Biochemist: The target is a cysteine methyltransferase from Chloroflexota: MNEQAASPELPLYERIYALVCQIPPGRVATYGQIANIVGGCSARLVGYAMAALRNMERPEVPWQRVINRSGKISIHDPIGKYHQRELLEQEGVYFDRNDQIDFKEFGWLGPP

The starting nanobody, numbered sequentially along its chain, is: EVQLVESGGGLVQAGGSLRLSCVASGIIISRHMMAWYRQPPGNERDWVATIIGDLTFYADSVKGRFTVSRDNAKNTLYLQMNSLEPEDTATYYCWDYKSRIWGQGTLVTVSS

The two are predicted to dock like this:
Amino acid sequence: MNEQAASPELPLYERIYALVCQIPPGRVATYGQIANIVGGCSARLVGYAMAALRNMERPEVPWQRVINRSGKISIHDPIGKYHQRELLEQEGVYFDRNDQIDFKEFGWLGPP
Amino acid sequence: EVQLVESGGGLVQAGGSLRLSCVASGIIISRHMMAWYRQPPGNERDWVATIIGDLTFYADSVKGRFTVSRDNAKNTLYLQMNSLEPEDTATYYCWDYKSRIWGQGTLVTVSS
């Protein structure tokens, strides 16, 4: 009868979160890597999407596994930075003496 | 140059099945979020399905009837359409979110 309404596509942020959920524990991805796979967005927008999780009840999205291309945590706030580090260390991720993660050891190769 | 070429459309009776193909060149589809859209005659293009890695998402109107998949060795995206209804009549397009490239489309006509 009136079934012409299209089902809405997932919003861009939800596509970002869906991809981030595929990063295994103990692996990390960069903002740019996420942006490149999702398409239609920048690394900066991925950063905004990760920050937006503070206002959502989405504990299943492993935002901690997204870091900058230098292998470092981007959060400037010391409490938030420590929190992300702690979550990653609980997953077995190692930070060297320069507070950097070795992508050869811990980098995510992308979805299967 | 990125190209997407859809095929496999045709005329099918209600209740029937078709498998659409989208052969990609200029990208590696396993590294991209990809989608199927469709444009019914005289209407706007509607989202049908999205695939990234092992995750798939479907419009409500096709859930349980359509399956998106890919063959990475052939760099080909598929849409298996079962239990087709006349309302599925449309030109079907594949979409690469990163390159923002559409194919030329393949027409599916479902008769009563």
């Amino acid at each position: 009868m009136n079934e012409q309404a299209a089902s809405p596509e997932l919003p861009l942020y939800e596509r970002i979160y869906a991809l981030v959920c595929q990063i295994p524990p103990g692996r990390v991805a960069t903002y740019g890597q996420i942006a490149n796979i999702v398409g239609g967005c920048s690394a900066r927008l991925v950063g905004y999407a990760m920050a937006a999780l503070r206002n959502m009840e989405r504990p299943e999205v492993p935002w901690q596994r997204v870091i900058n291309r230098s292998g470092k945590i981007s959060i400037h706030d010391p409490i938030g930075k420590y929190h992300q580090r702690e979550l990653l260390e609980q997953e077995g991720v190692y930070f060297d003496r320069n507070d950097q993660i070795d992508f050869k050891e811990f980098g995510w190769l992308g979805p299967p | 140059e990125v190209q997407l070429v859809e095929s496999g459309g045709g005329l099918v009776q209600a209740g029937g099945s078709l498998r659409l193909s989208c052969v990609a060149s200029g990208i590696i589809i396993s590294r991209h979020m990809m989608a199927w859209y469709r444009q019914p005659p005289g209407n706007e293009r509607d989202w049908v399905a999205t695939i990234i890695g092992d995750l798939t998402f479907y419009a409500d109107s096709v859930k349980g009837r359509f399956t998106v998949s890919r063959d990475n060795a052939k760099n080909t995206l598929y849409l298996q359409m079962n239990s087709l209804e006349p309302e599925d009549t449309a030109t079907y397009y594949c979409w690469d979110y990163k390159s923002r490239i559409w194919g030329q489309g393949t027409l599916v006509t479902v008769s009563s």

Structural biologist: All structures and binding effects here come from computation, not measurement.

Biochemist: Ser30, in the binder's CDR1, only grazes the target's Pro111. If we make S30R, do we lose affinity?

Structural biologist: No, we are predicted to gain it. Arg30 rests against target Pro112, probably because its longer side chain spans a gap that serine cannot. This mutant becomes the template, the design on which further mutations are made.

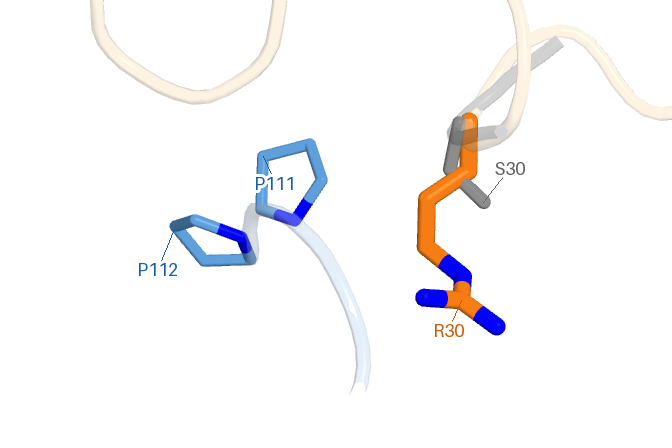
S30R beside target Pro111 and Pro112, with the old side chain gray, the new one orange and target residues blue. In every panel, a dashed line is a polar contact in that particular model; the text follows the consensus of the predictions, so the two can differ.

Biochemist: Lys98 in CDR3 hydrogen-bonds to target Asn36 and lies against it and Gly39. Is K98N expected to increase affinity?

Structural biologist: No; a large decrease is expected, and the binder has no reliable placement. Asparagine can form hydrogen bonds but may be too short to make this one. Lys98 stays.

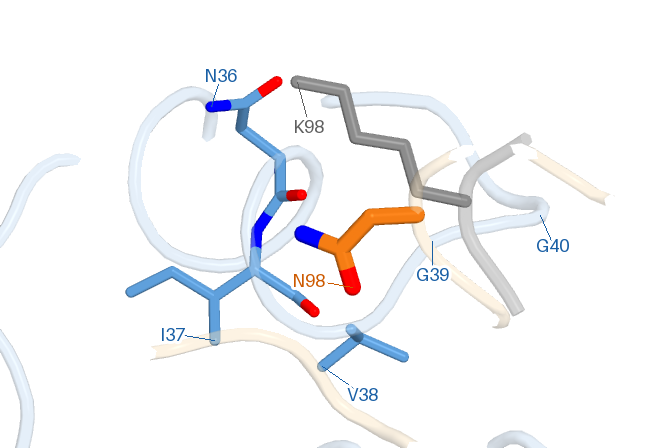
K98N overlaid on the template's pose, near target Asn36 and Gly39.

Biochemist: Its neighbor Tyr97 hydrogen-bonds to target Glu9 and packs against Glu9 and Arg15. What does Y97W do to affinity?

Structural biologist: It sharply lowers predicted affinity, leaving no convincing complex. Tryptophan is still aromatic, but its bulk and lack of a hydroxyl probably suit the space beside Glu9 poorly.

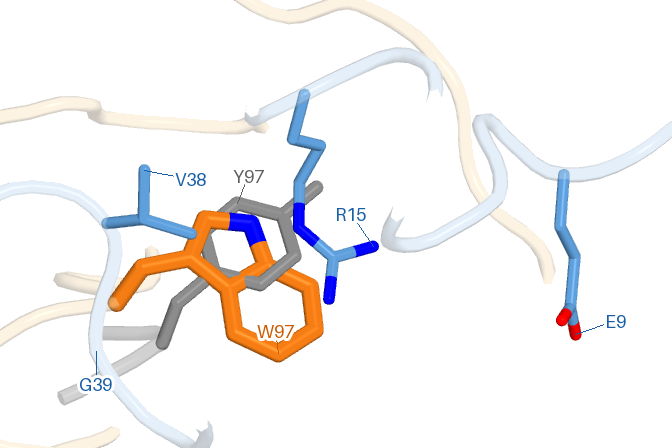
Y97W with target Glu9, Arg15, Val38 and Gly39.

Biochemist: In CDR2, Ile52 contacts target Leu19, Ile37 and Pro111 and makes a backbone hydrogen bond to Gln22. Binder Asp54 just brushes target Gln22 and Pro112. Would I52L/D54S be a step backward?

Structural biologist: Yes, modelled binding worsens, so neither is kept. Both new residues make backbone hydrogen bonds to Gln22, but Leu52 sits against target Ala18 and Leu19, giving up Ile37 and Pro111. That shift may be the cost, although the two mutations cannot be separated.

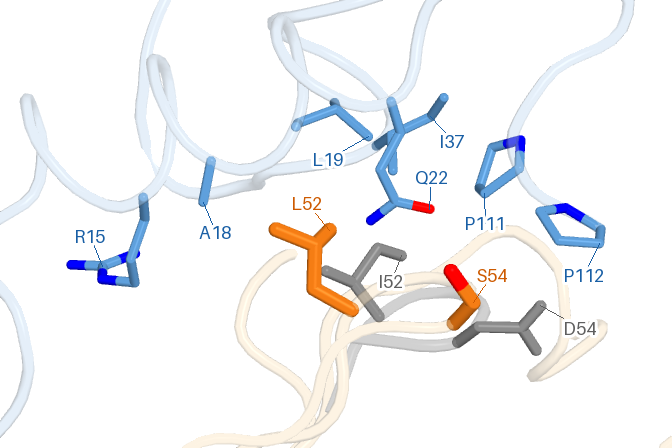
I52L/D54S with target Ala18, Leu19, Gln22, Ile37 and Pro111.

Biochemist: Met33 in CDR1 lies against target Arg15 and Val38, and its backbone hydrogen-bonds to that of target Ile37. How should M33H rank against the template?

Structural biologist: Far below it in predicted binding, with no dependable pose. A rigid, polar ring probably cannot follow the surface as flexible methionine does.

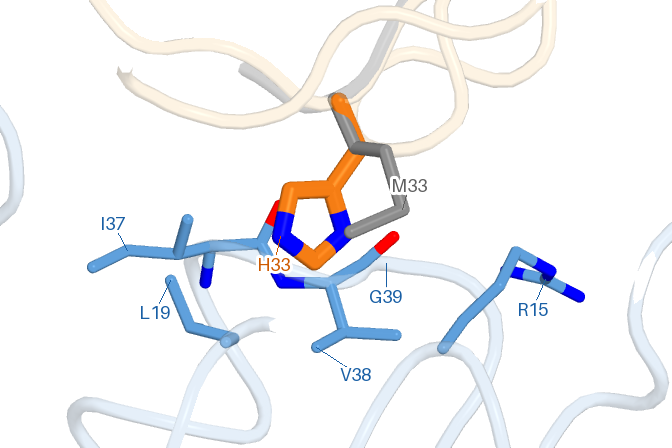
M33H overlaid on the template's pose, near target Arg15, Ile37 and Val38.

Biochemist: Does M33Y, replacing that same methionine against Arg15 and Val38, compromise recognition of the target?

Structural biologist: Yes, predicted recognition suffers badly, and no clear binding mode emerges. With both rings disfavored, I infer that this spot needs a slender side chain that lets the two backbones meet.

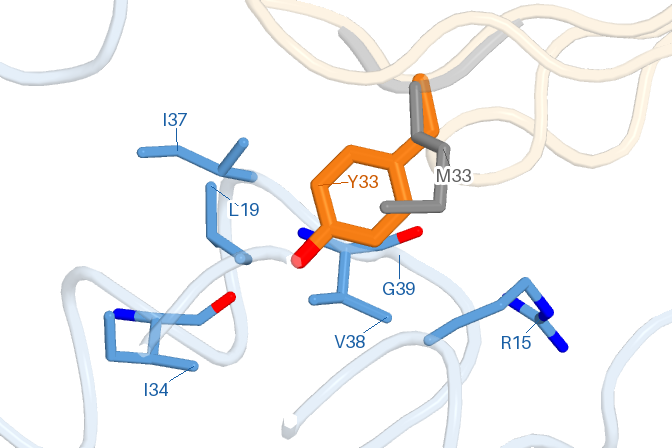
M33Y overlaid on the template's pose, near target Arg15, Leu19 and Val38.

Biochemist: His32 in CDR1 lightly touches target Ile37, while Tyr97 engages target Glu9 and Arg15. If we make H32L/Y97I, do we lose affinity?

Structural biologist: Yes, computed affinity falls steeply, and the binder's position becomes uncertain. Isoleucine has neither tyrosine's flat ring nor its hydroxyl, a plausible cause, but H32L may contribute.

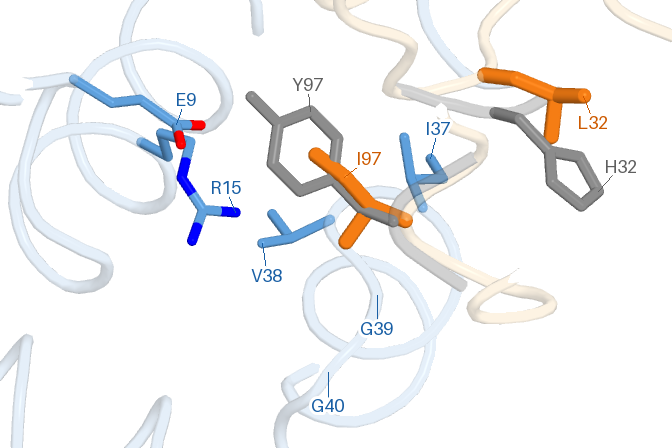
H32L/Y97I overlaid on the template's pose, near target Glu9, Arg15 and Ile37.

Biochemist: Thr50 in CDR2 skims target Glu9, the hydrogen-bond partner of Tyr97. Is T50S/Y97F expected to increase affinity?

Structural biologist: No; a large drop is expected, with no trustworthy complex. Both mutations look conservative, yet phenylalanine lacks the hydroxyl that can donate a hydrogen bond to glutamate. I suspect that loss, without being able to exclude T50S.

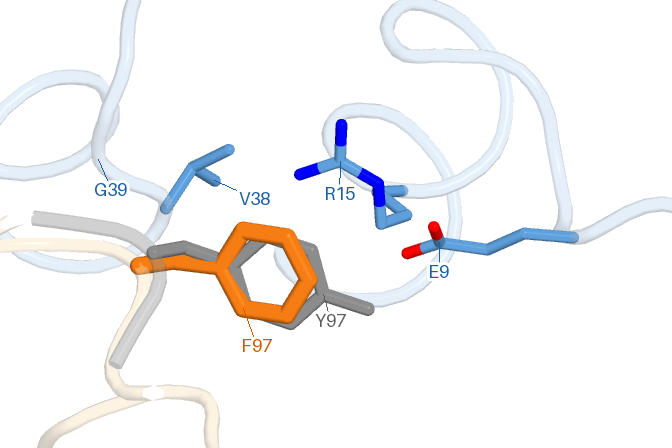
Y97F overlaid on the template's pose, near target Glu9 and Arg15.

Biochemist: Gly53 in CDR2 has marginal contact with target Gln22, Pro111 and Pro112, and Lys98 reaches target Asn36 and Gly39. What does G53T/K98Q do to affinity?

Structural biologist: It lowers it greatly in the prediction, which settles on no firm pose. Threonine may crowd the loop, and glutamine removes lysine's charge and some of its reach. Either could be responsible.

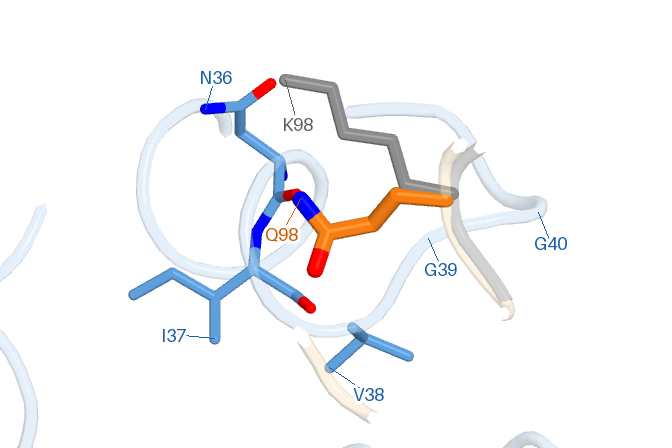
K98Q overlaid on the template's pose, near target Asn36 and Gly39.

Biochemist: Phe57 in CDR2 rests on target Leu10 and Ala18. Would F57S be a step backward?

Structural biologist: Yes, predicted binding is much worse, and the binder cannot be placed with confidence. Small, polar serine presumably leaves that hydrophobic patch uncovered.

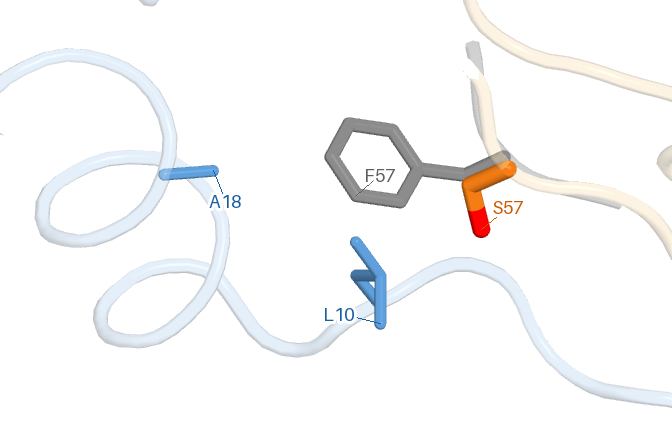
F57S with target Leu10 and Ala18.

Biochemist: Back to Gly53, at the fringe of target Gln22, Pro111 and Pro112. How should G53L alone rank against the template?

Structural biologist: Far below it in modelled binding, without a credible pose. Glycine's sparse contacts do not explain that. There may be no room for a side chain, or the loop may need glycine's backbone freedom, and either would also fit the threonine mutant. The template still carries only S30R.

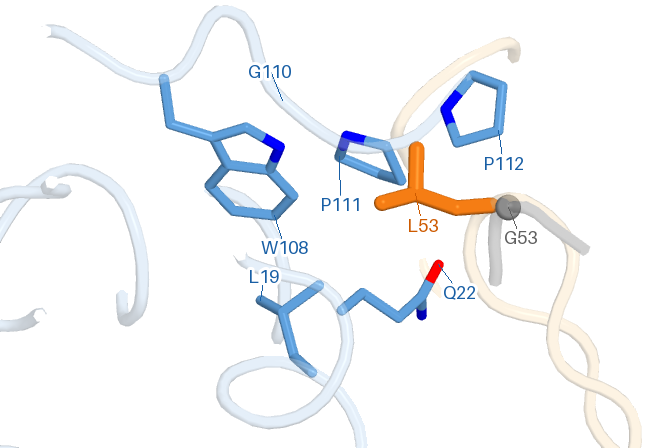
G53L overlaid on the template's pose, near target Gln22, Pro111 and Pro112.

Biochemist: Arg31 in CDR1 grazes target Ile37, and Ser99 in CDR3 has no consistent target contact. Does R31L/S99K compromise recognition?

Structural biologist: No, predicted recognition improves, and both join the template. Leu31 brushes target Asn36, Ile37 and Leu109 through Pro111, while Lys99 finds no steady partner. Binder Arg30 gains a hydrogen bond to the backbone of target Leu109, though Lys98 loses its bond to Asn36 and its packing against Gly39. CDR1 may settle better against the target's C-terminal loop, but neither mutation can be credited alone.

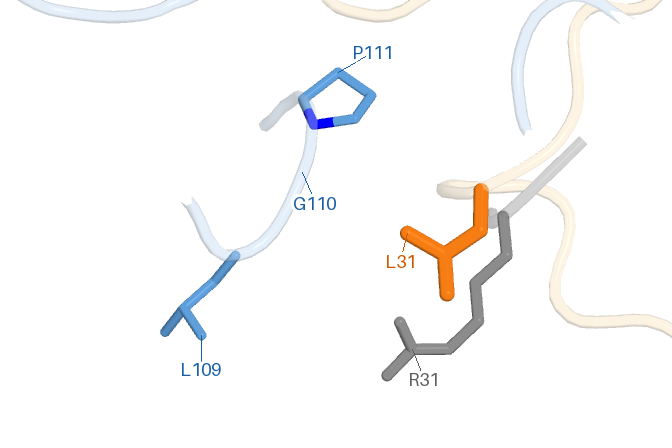
R31L with target Leu109, Gly110 and Pro111.

Biochemist: Ala59 in CDR2 only just reaches target Ser7. If we make A59K, do we lose affinity?

Structural biologist: No, predicted affinity is about the same. Lys59 skims target Ala6 and Ser7, and Lys98 regains its contact with target Gly39. Such light contacts apparently add little, and the template keeps Ala59.

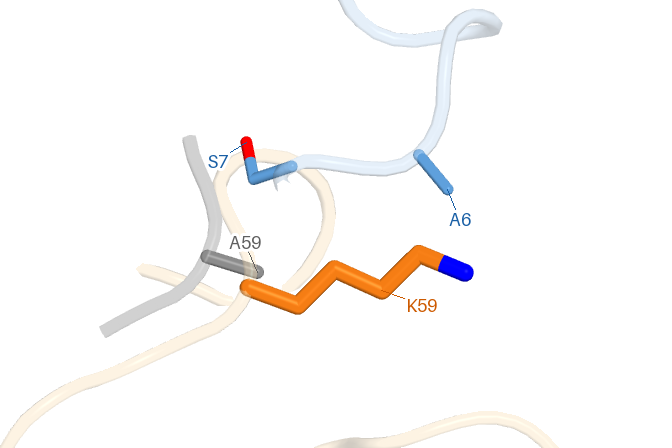
A59K with target Ala6 and Ser7.

Biochemist: Binder His32 still brushes target Ile37, and Tyr97 now lies against target Gly39 as well as Glu9 and Arg15. Is H32E/Y97L expected to increase affinity?

Structural biologist: No; a steep decrease is expected, with no well-defined complex. Leucine cannot replace the hydrogen bond to Glu9, which fits the other Tyr97 mutants, though the new negative charge at position 32 could also hurt.

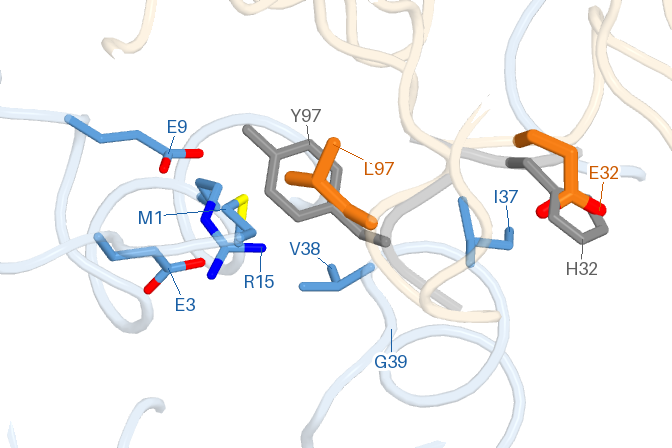
H32E/Y97L overlaid on the template's pose, near target Glu9, Arg15 and Ile37.

Biochemist: Binder Arg30 now hydrogen-bonds to the target backbone at Leu109 and Pro111 and leans on Pro112. What does R30P do to affinity?

Structural biologist: It lowers computed affinity severely, and the pose is unresolved. Proline cannot donate those hydrogen bonds and may also distort CDR1.

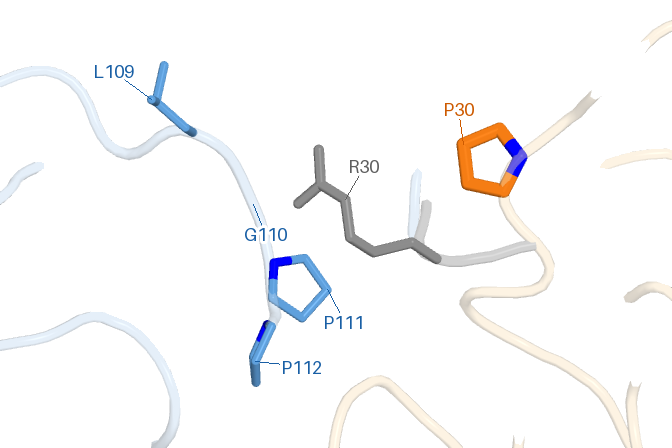
R30P overlaid on the template's pose, near target Leu109 through Pro112.

Biochemist: Would R30M, at that same contact with target Leu109, Pro111 and Pro112, be a step backward?

Structural biologist: Yes, a large one for predicted binding, again with no reliable placement. Methionine is long and flexible, so reach alone seems insufficient. Arginine's ability to donate hydrogen bonds to backbone carbonyls probably matters.

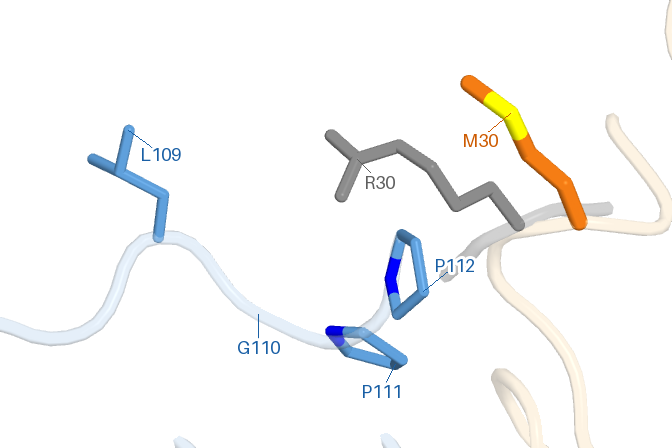
R30M with target Leu109 through Pro112.

Biochemist: Arg30 bonds to the target's C-terminal backbone, and Tyr97 to target Glu9. How should R30Y/Y97N rank against the template?

Structural biologist: Far below it in predicted binding, and no convincing arrangement appears. Tyrosine probably cannot reproduce arginine's multiple hydrogen bonds, and asparagine lacks tyrosine's length and ring. Their separate effects are unknown.

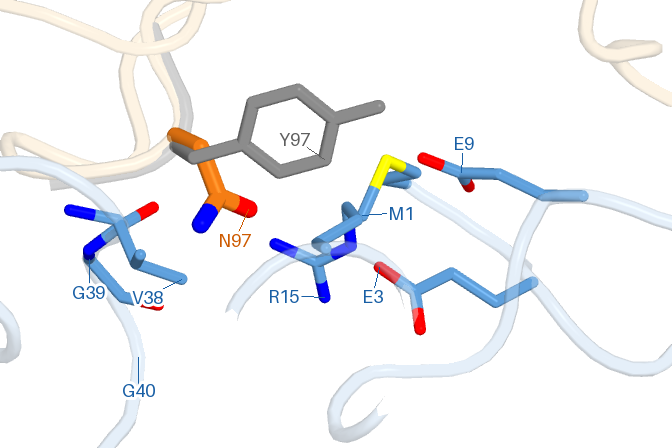
Y97N overlaid on the template's pose, near target Glu9, Arg15 and Gly39.

Biochemist: Leu55 in CDR2 sits against target Ala18 and Gln22. Does L55I compromise recognition?

Structural biologist: No, modelled recognition is essentially unaffected. Ile55 meets the same two residues, suggesting that branching matters little here. The template is unchanged.

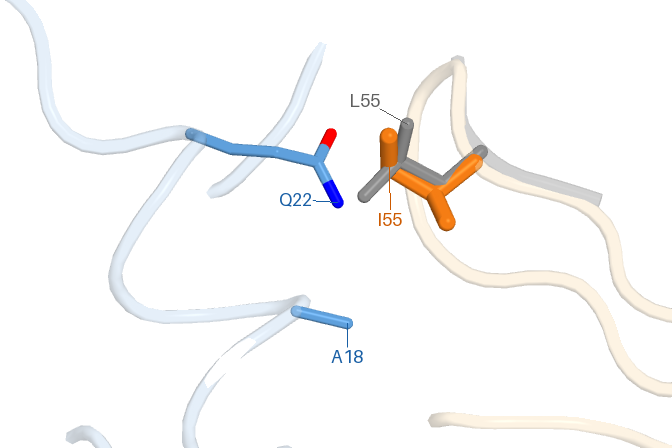
L55I with target Ala18 and Gln22.

Biochemist: If we make L55G, replacing that leucine beside target Ala18 and Gln22, do we lose affinity?

Structural biologist: No, we are predicted to gain it, and the mutation is kept. Gly55 only grazes Gln22, while binder Lys98 recovers its hydrogen bond to target Asn36. The local contacts do not explain the gain. Glycine may let CDR2 adopt a shape that neither leucine nor isoleucine allows.

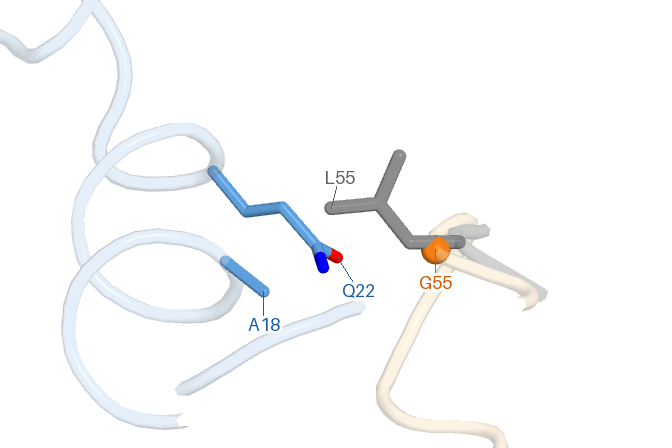
L55G with target Ala18 and Gln22.

Biochemist: Which design comes out best overall?

Structural biologist: The one carrying S30R/R31L/L55G/S99K. It is predicted to bind far better than the starting nanobody, with a confidently modelled interface: EVQLVESGGGLVQAGGSLRLSCVASGIIIRLHMMAWYRQPPGNERDWVATIIGDGTFYADSVKGRFTVSRDNAKNTLYLQMNSLEPEDTATYYCWDYKKRIWGQGTLVTVSS

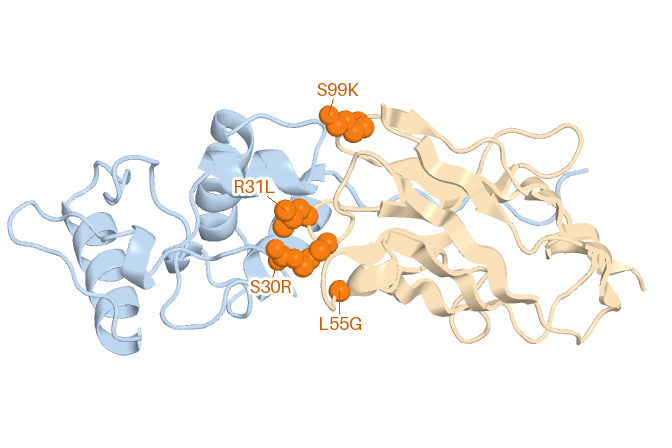
The final complex, with the target pale blue, the binder pale orange and side chains that differ from the start as orange spheres.

Biochemist: What does this target want from a binder?

Structural biologist: The predictions favor hydrogen-bond donors with the reach to meet their partners: binder Arg30 for the target's C-terminal backbone, Tyr97 for target Glu9, and Lys98 for target Asn36. They also favor well-fitted hydrophobic side chains: flexible Met33 against target Arg15 and Val38, aromatic Phe57 over target Leu10 and Ala18, and probably Ile52 against target Leu19, Ile37 and Pro111.

The binder's framework takes part too, with Tyr37, Asp46 and Trp47 meeting the target's N-terminal loop and Arg70 bonding to the backbone of target Pro112, though no mutant tests them. In CDR2, glycine is favored at both 53 and 55, so more side-chain contact is not always better. Leu31 and Lys99 are supported only as a pair.

The predictions argue against rings at binder position 33, bulk at 53, a small polar residue at 57, a shorter side chain at 98, and replacing Arg30 or Tyr97, even with something of similar length or aromatic character.